Nanobody variants against a DUF1801 domain-containing protein

A surface that mixes acidic side chains with exposed hydrocarbon poses a chemical problem: a binder must cover the nonpolar parts while giving partners to any charges it shields from water. The target here, a DUF1801 domain-containing protein from Chloroflexota, presents such a surface across a helix, a loop and a strand. All structures and effects on binding below come from computation, not experiment.

Target sequence: MDVKEFANEFLTALAEIEYFESVSLQTEGPVVSGYTYLKDDVFLRFYFNEVTGTMAFALIEKNQRIWGIDFDNRHNWHLHPVDNPKKHVNIHPITIPKIAELLKKVLITRY

Starting nanobody: QLQLVETGGGLVKPGGSLRLSCVVSGFISPISTMAWVRQAPGKELEWVSSIILVNGKTYYEDSVKGRFTISTDNAKNTLYLQMSSLKPEDTAVYYCARLLRRRKGIGYWGQGTQVTVSS

The two are predicted to dock like this:
Amino acid sequence: MDVKEFANEFLTALAEIEYFESVSLQTEGPVVSGYTYLKDDVFLRFYFNEVTGTMAFALIEKNQRIWGIDFDNRHNWHLHPVDNPKKHVNIHPITIPKIAELLKKVLITRY
Amino acid sequence: QLQLVETGGGLVKPGGSLRLSCVVSGFISPISTMAWVRQAPGKELEWVSSIILVNGKTYYEDSVKGRFTISTDNAKNTLYLQMSSLKPEDTAVYYCARLLRRRKGIGYWGQGTQVTVSS
Repeated sequence: MDVKEFANEFLTALAEIEYFESVSLQTEGPVVSGYTYLKDDVFLRFYFNEVTGTMAFALIEKNQRIWGIDFDNRHNWHLHPVDNPKKHVNIHPITIPKIAELLKKVLITRY
Repeated sequence: QLQLVETGGGLVKPGGSLRLSCVVSGFISPISTMAWVRQAPGKELEWVSSIILVNGKTYYEDSVKGRFTISTDNAKNTLYLQMSSLKPEDTAVYYCARLLRRRKGIGYWGQGTQVTVSS
């Protein structure tokens, strides 16, 4: 997956869950990063590196990560569940559309 | 500040065609949904068609499906509605709009363009 493929797939998923009005996205070489706000104190932060294949998604409320999913340098998927965001839960491989689906469930419950 | 300007309306006979244009000024996010809506005299506002900007996925109200086509030209910041096989019941003021998130209706729209389908 390259930065163009990531951006297209992720922005499509954000549009389809219909929670966010806008997105700020920046590319620098092999890296895509950005954020999208739900409201003043609540935003999703995201990151992708096409060289390492790493990616991260973090839902931030009042400067605290309250939920997240990442794929690290060791090629492991982790969940930071909304019930206990400090916990690292190993999960099976996950797709960007499925990550957006899980995010939507958190947003529906919490906001 | 977002501004939407519709053009391309007019008088056309039944079975005719028109192409409406909406020039968009200001910022619109790629995750936005744009739409055409219409209001016939004495009637409520009616959704016609939508397009998700980032992937081009389109949606149509049943009565226009197969006759109308929504599209965009990102280079010109323009939204289109190609209308064909026009019927008298398509007579309305047509508005270009940006839909609100979480399906809370229409957030921004232009001043509209009149379409009249009459013998």

Residues are numbered sequentially along each chain, not by an antibody scheme. Every mutation is in the nanobody, and each candidate is compared with the parent sequence, meaning the best design up to that point.

1. Ile52→Leu, in CDR2, leaves predicted binding about the same. The isoleucine only grazes target Ala15, so there may be little to lose by moving its branch point. The candidate cannot be placed reliably on the target, and Ile52 stays.

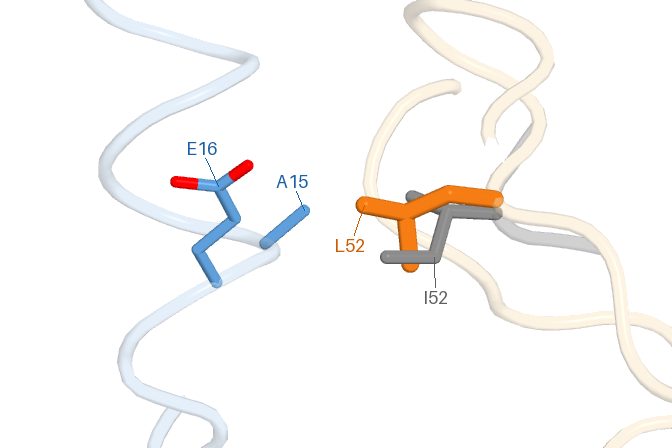
Ile52→Leu near target Ala15 and Glu16, with the old side chain in gray, the new one in orange and target residues in blue. The close-ups each come from a single predicted structure, whose polar contacts are dashed; the text follows the consensus of the predictions, so the two can differ.

2. Thr33→Arg in CDR1, Val54→Ile in CDR2 and Arg102→Gly in CDR3 are together expected to hurt. In the parent sequence, Thr33 has no stable contact, Val54 rests on target Leu11, and Arg102 lies against target Tyr19 while forming a main-chain hydrogen bond with target Glu18. Glycine could loosen that loop, but the candidate's placement is uncertain and no single mutation can be blamed. None is kept.

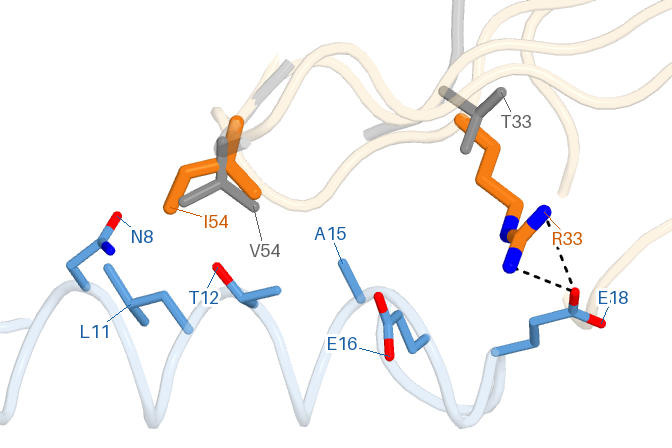
Val54→Ile and Thr33→Arg, with target residues including Leu11, Ala15 and Glu18.

3. With Val54→Phe, the nanobody is predicted to bind far better. Valine reaches only Leu11 on the target helix, whereas the ring covers Thr12 as well. The pose shifts: binder Phe27 meets target Ser22, binder Ile52 settles on target Ala15, and binder Thr33 hydrogen-bonds to that alanine's backbone. In exchange, binder Ile31 leaves target Ala15 and Glu21, and binder Asn55 stops packing against target Thr12. The broader nonpolar face plausibly seats CDR2 better on the helix. Phe54 joins the parent sequence.

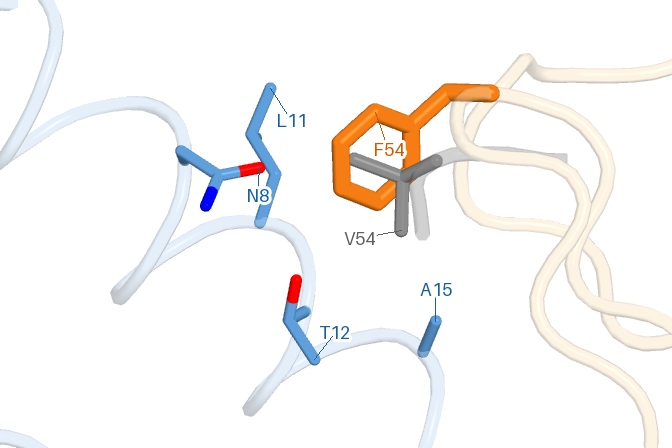
Val54→Phe beside target Asn8, Leu11, Thr12 and Ala15.

4. Tyr59→Thr, in CDR2, makes binding far less likely, by the model. Tyrosine hydrogen-bonds to target Glu16. Threonine also has a hydroxyl, but is probably too short to reach the carboxylate. No dependable pose emerges, and Tyr59 is retained.

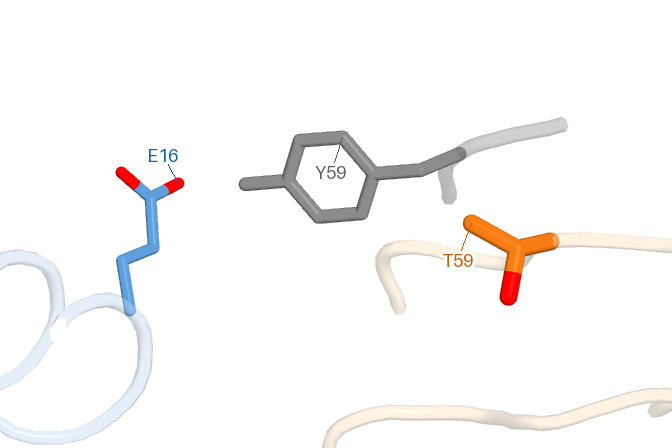
Tyr59→Thr and target Glu16.

5. Arg98→Tyr, in CDR3, is expected to hurt badly. Arginine lies along target Glu21, forms a salt bridge with it, and hydrogen-bonds to the target backbone at Phe20 and Glu21. Tyrosine lacks the charge and the spread of hydrogen-bond donors, a likely cause of the loss, although the new geometry is unresolved. Arg98 stays.

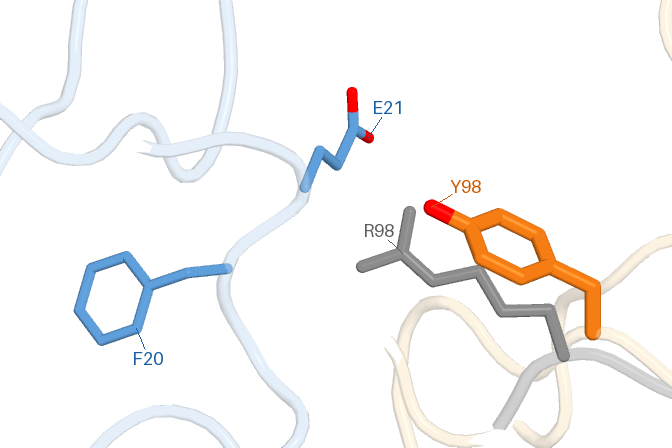
Arg98→Tyr beside target Phe20 and Glu21.

6. The candidate carrying Tyr108→Lys, in CDR3, is predicted to bind far worse. Tyrosine both touches and hydrogen-bonds to target Glu21. Lysine might seem a natural partner for glutamate, yet it yields no reliable pose, suggesting that charge cannot replace a rigid ring with a well-placed hydroxyl. The mutation is dropped.

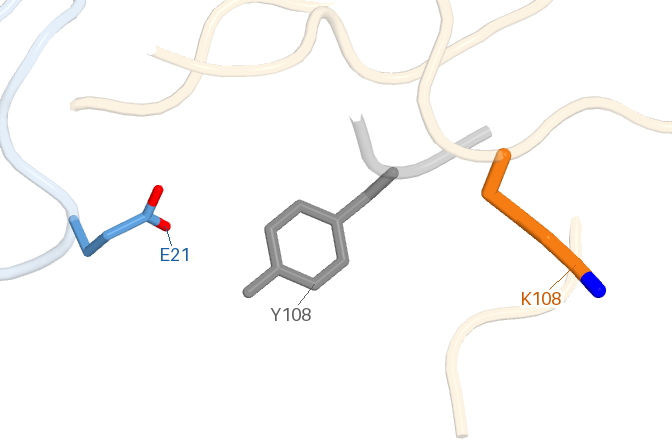
Tyr108→Lys and target Glu21.

7. Phe54→Ile leaves the nanobody far less likely to bind, by the model. The ring that covers target Leu11 and Thr12 is gone, and the pose becomes uncertain. Isoleucine, like the original valine, is nonpolar but branches close to the backbone, so size and shape appear to matter beyond hydrophobicity. Phe54 remains.

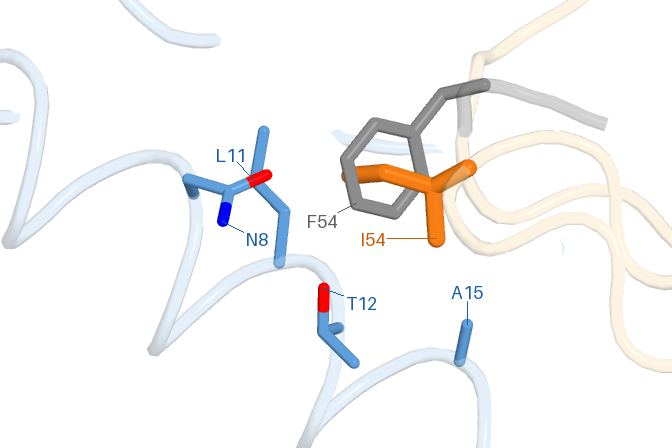
Phe54→Ile with target Asn8, Leu11, Thr12 and Ala15.

8. Lys57→His, in CDR2, is expected to hurt greatly. Lysine forms a salt bridge with target Glu16. Histidine is shorter and mostly uncharged at neutral pH, so it probably cannot sustain the pairing, though there is no trustworthy pose to check. The parent sequence keeps Lys57.

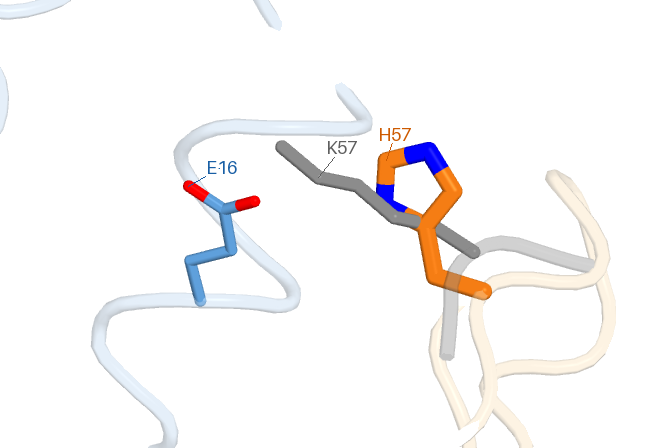
Lys57→His next to target Glu16.

9. Combining Thr33→Ser, Ile52→Leu and Phe54→Val gives a candidate predicted to bind far worse. In the parent sequence, Thr33 and Ile52 engage target Ala15, and Phe54 covers target Leu11 and Thr12. Their replacements cannot be located with confidence. Losing the ring is a reasonable suspect given candidates 3 and 7, but this comparison does not separate the mutations. All are discarded.

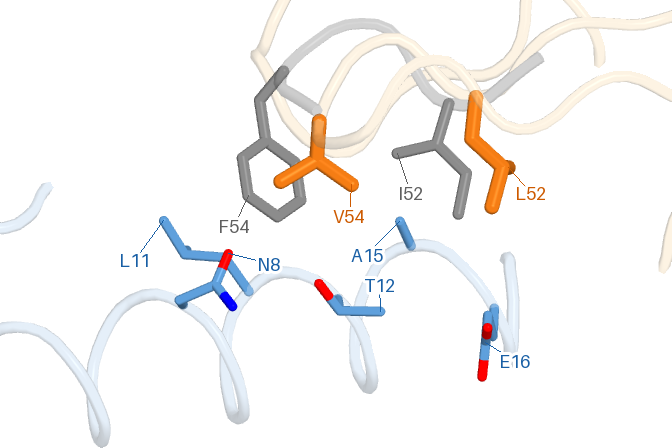
Phe54→Val and Ile52→Leu, with target residues including Leu11, Thr12 and Ala15.

10. Ser29→Thr in CDR1, with Leu100→Lys and Arg103→Lys in CDR3, is expected to hurt severely. Thr29 stays on target Ser22 and adds a hydrogen bond to the backbone of target Glu21. Lys100 gains a salt bridge to that glutamate but gives up leucine's contact with target Phe20. Lys103 loses arginine's hold on target Thr109 and Tyr111, and the hydrogen bond from binder Arg102 to target Leu38 also goes. The new polar contacts apparently fail to offset the losses along CDR3, and the set is not kept.

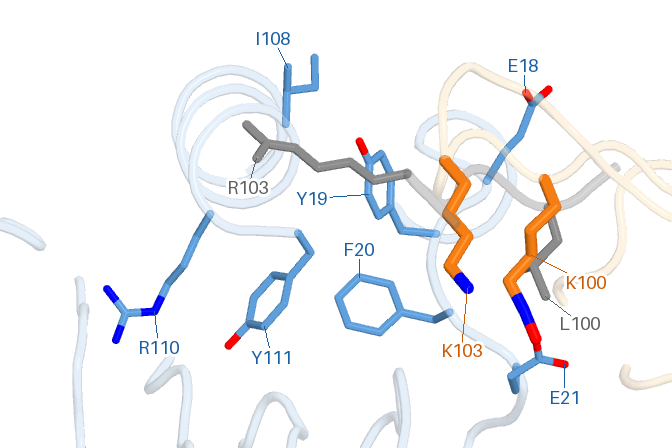
Leu100→Lys and Arg103→Lys, with target residues including Tyr19, Phe20, Glu21 and Tyr111.

11. Phe27→Tyr, in CDR1, is expected to make little difference. Either ring rests on target Ser22, and the added hydroxyl finds no partner. Binder Arg102 gains contact with target Tyr19, while binder Arg98 loses its salt bridge and binder Arg103 loses part of its hold on the target's C-terminal end. Phe27 stays.

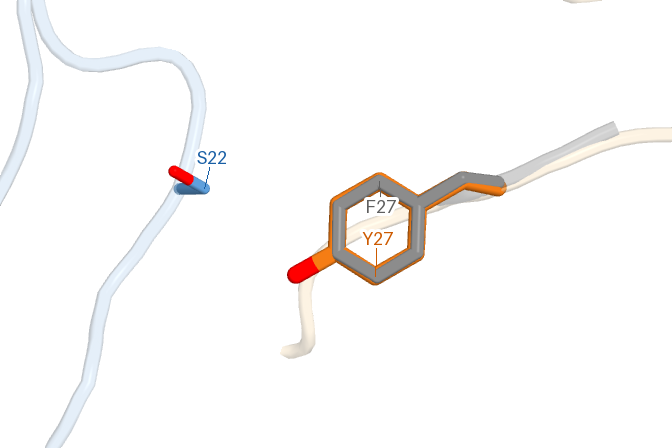
Phe27→Tyr beside target Ser22.

12. With Thr33→Ile, predicted binding is far worse. Isoleucine touches target Ala15 and Glu18 but cannot make threonine's hydrogen bond to the Ala15 backbone. Binder Arg98 also loses its salt bridge and its bond to target Phe20, and binder Leu99 leaves target Glu18. A larger, nonpolar group seems to suit this polar spot poorly, and it is not carried forward.

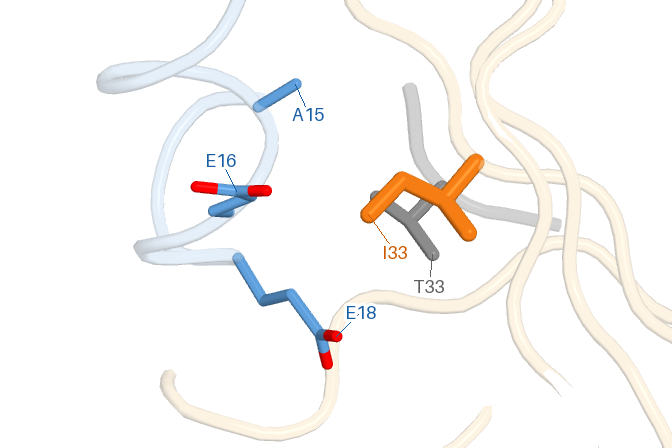
Thr33→Ile with target Ala15, Glu16 and Glu18.

13. Arg103→Pro makes binding less likely, by the model. Arginine hydrogen-bonds to the backbone of target Thr109 and Tyr111, whereas proline makes no lasting contact. Binder Arg98 and Arg102 also lose their salt bridges to target Glu21. Proline restricts the backbone and has no amide hydrogen, which may disturb the surrounding loop. Arg103 is retained.

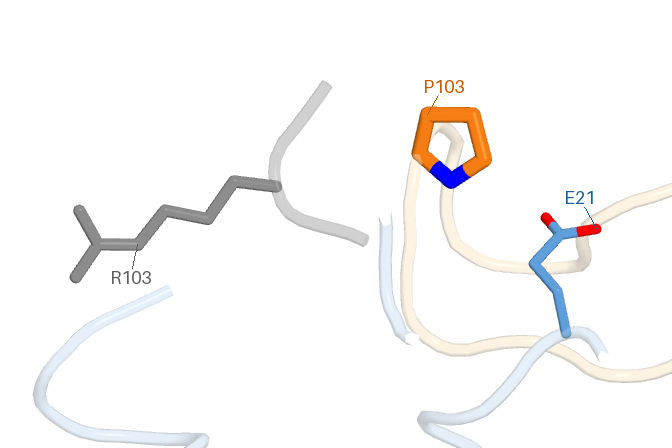
Arg103→Pro and target Glu21, with the old binder laid onto the new pose.

14. Pro30→Ile in CDR1, together with Thr33→Ser and Ile52→Leu, is expected to help. Ile30 sits against target Val23, which proline only brushes. Ser33 hydrogen-bonds to target Glu18 in place of threonine's bond to target Ala15, and Leu52 extends its packing from that alanine to target Glu16. Some contacts go: binder Ile31 with target Leu11, binder Phe54 with target Thr12, and the salt bridge of binder Arg98. Better nonpolar coverage and a hydroxyl paired with an acid may explain the gain, but no mutation can be credited alone. All three enter the parent sequence.

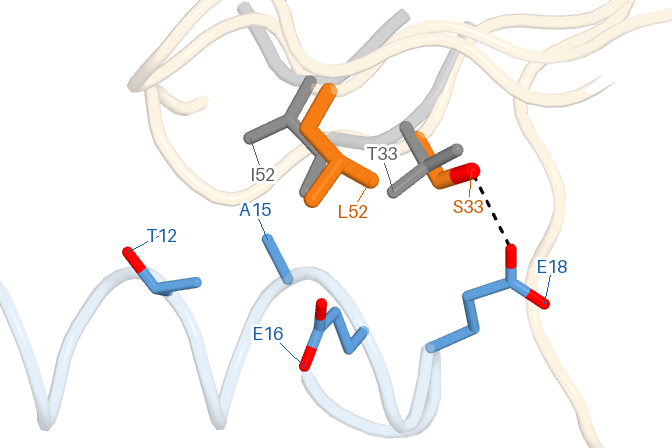
Ile52→Leu and Thr33→Ser with target Thr12, Ala15, Glu16 and Glu18.

15. A candidate with Phe54→Met, Leu100→Ile and Arg102→Leu is predicted to bind far worse. Methionine touches target Leu11 and Thr12, where the parent's ring now covers target Asn8 and Leu11. Ile100 only skims target Glu21, which leucine packs against. Leu102 contacts target Tyr19 and Leu38 but lacks arginine's hydrogen bond to the latter's backbone. Binder Ile30, Asn55 and Lys57 lose interactions too, suggesting a loosening across all the binding loops. The parent sequence stands.

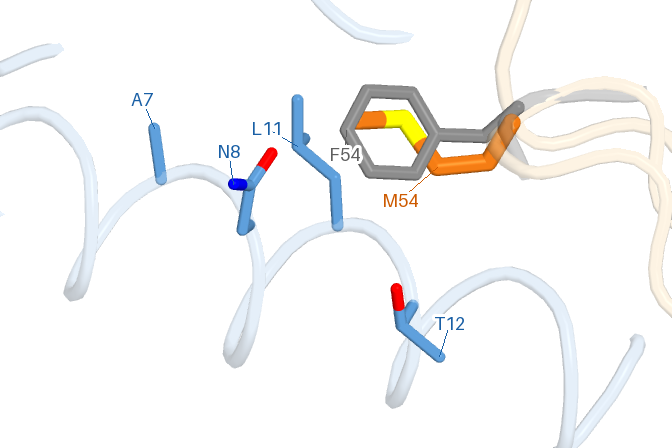
Phe54→Met beside target Ala7, Asn8, Leu11 and Thr12.

16. Leu52→Gln is expected to hurt a great deal. Glutamine keeps the contact with target Ala15 but not with target Glu16. Hydrogen bonds from binder Asn55 to target Thr12 and from binder Tyr59 to target Glu16 disappear, and binder Ile30 leaves target Val23, although binder Arg98 regains its salt bridge. A polar amide probably fits this spot less well than leucine or isoleucine, unsettling its neighbours. Leu52 stays.

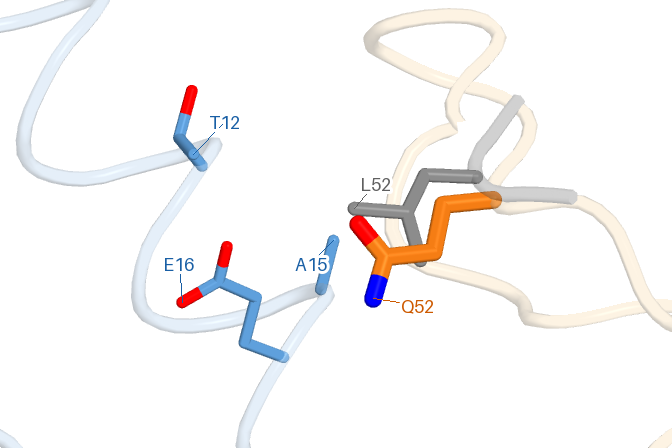
Leu52→Gln with target Thr12, Ala15 and Glu16.

The best design overall is candidate 14, which carries Pro30→Ile, Thr33→Ser, Ile52→Leu and Val54→Phe. Its interface is modelled with confidence, and it is predicted to bind far better than the starting nanobody.

Final sequence: QLQLVETGGGLVKPGGSLRLSCVVSGFISIISSMAWVRQAPGKELEWVSSILLFNGKTYYEDSVKGRFTISTDNAKNTLYLQMSSLKPEDTAVYYCARLLRRRKGIGYWGQGTQVTVSS

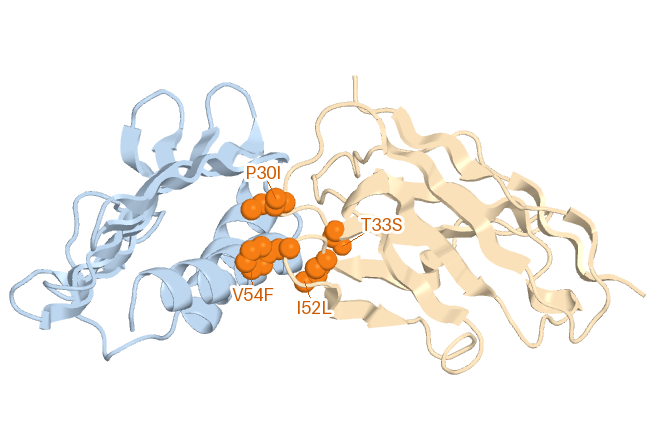
The whole final complex, with the target in pale blue, the binder in pale orange and the side chains that differ from the start as orange spheres.

The predictions favor a binder that lays nonpolar side chains over the target's helix and adjoining strand. The clearest preference is for phenylalanine at binder position 54, over target Leu11. Binder Leu52 covers target Ala15 and Glu16, while binder Ile30 and Ile31 cover the patch around target Val23. Binder position 27 accepts either phenylalanine or tyrosine.

Around that core, the predictions favor hydrogen-bond donors and positive charges that reach the target's acids. Target Glu16 pairs with binder Lys57 and Tyr59, target Glu21 with binder Arg98 and Tyr108, and target Glu18 with binder Arg101 and a small hydroxyl side chain at position 33.

The binder changes to avoid, by the model, are valine or isoleucine at 54, glutamine at 52, isoleucine at 33 and proline at 103. Replacing the partners of the glutamates also calls for caution, since a hydroxyl or a charge seems to serve only on a side chain of suitable length and shape.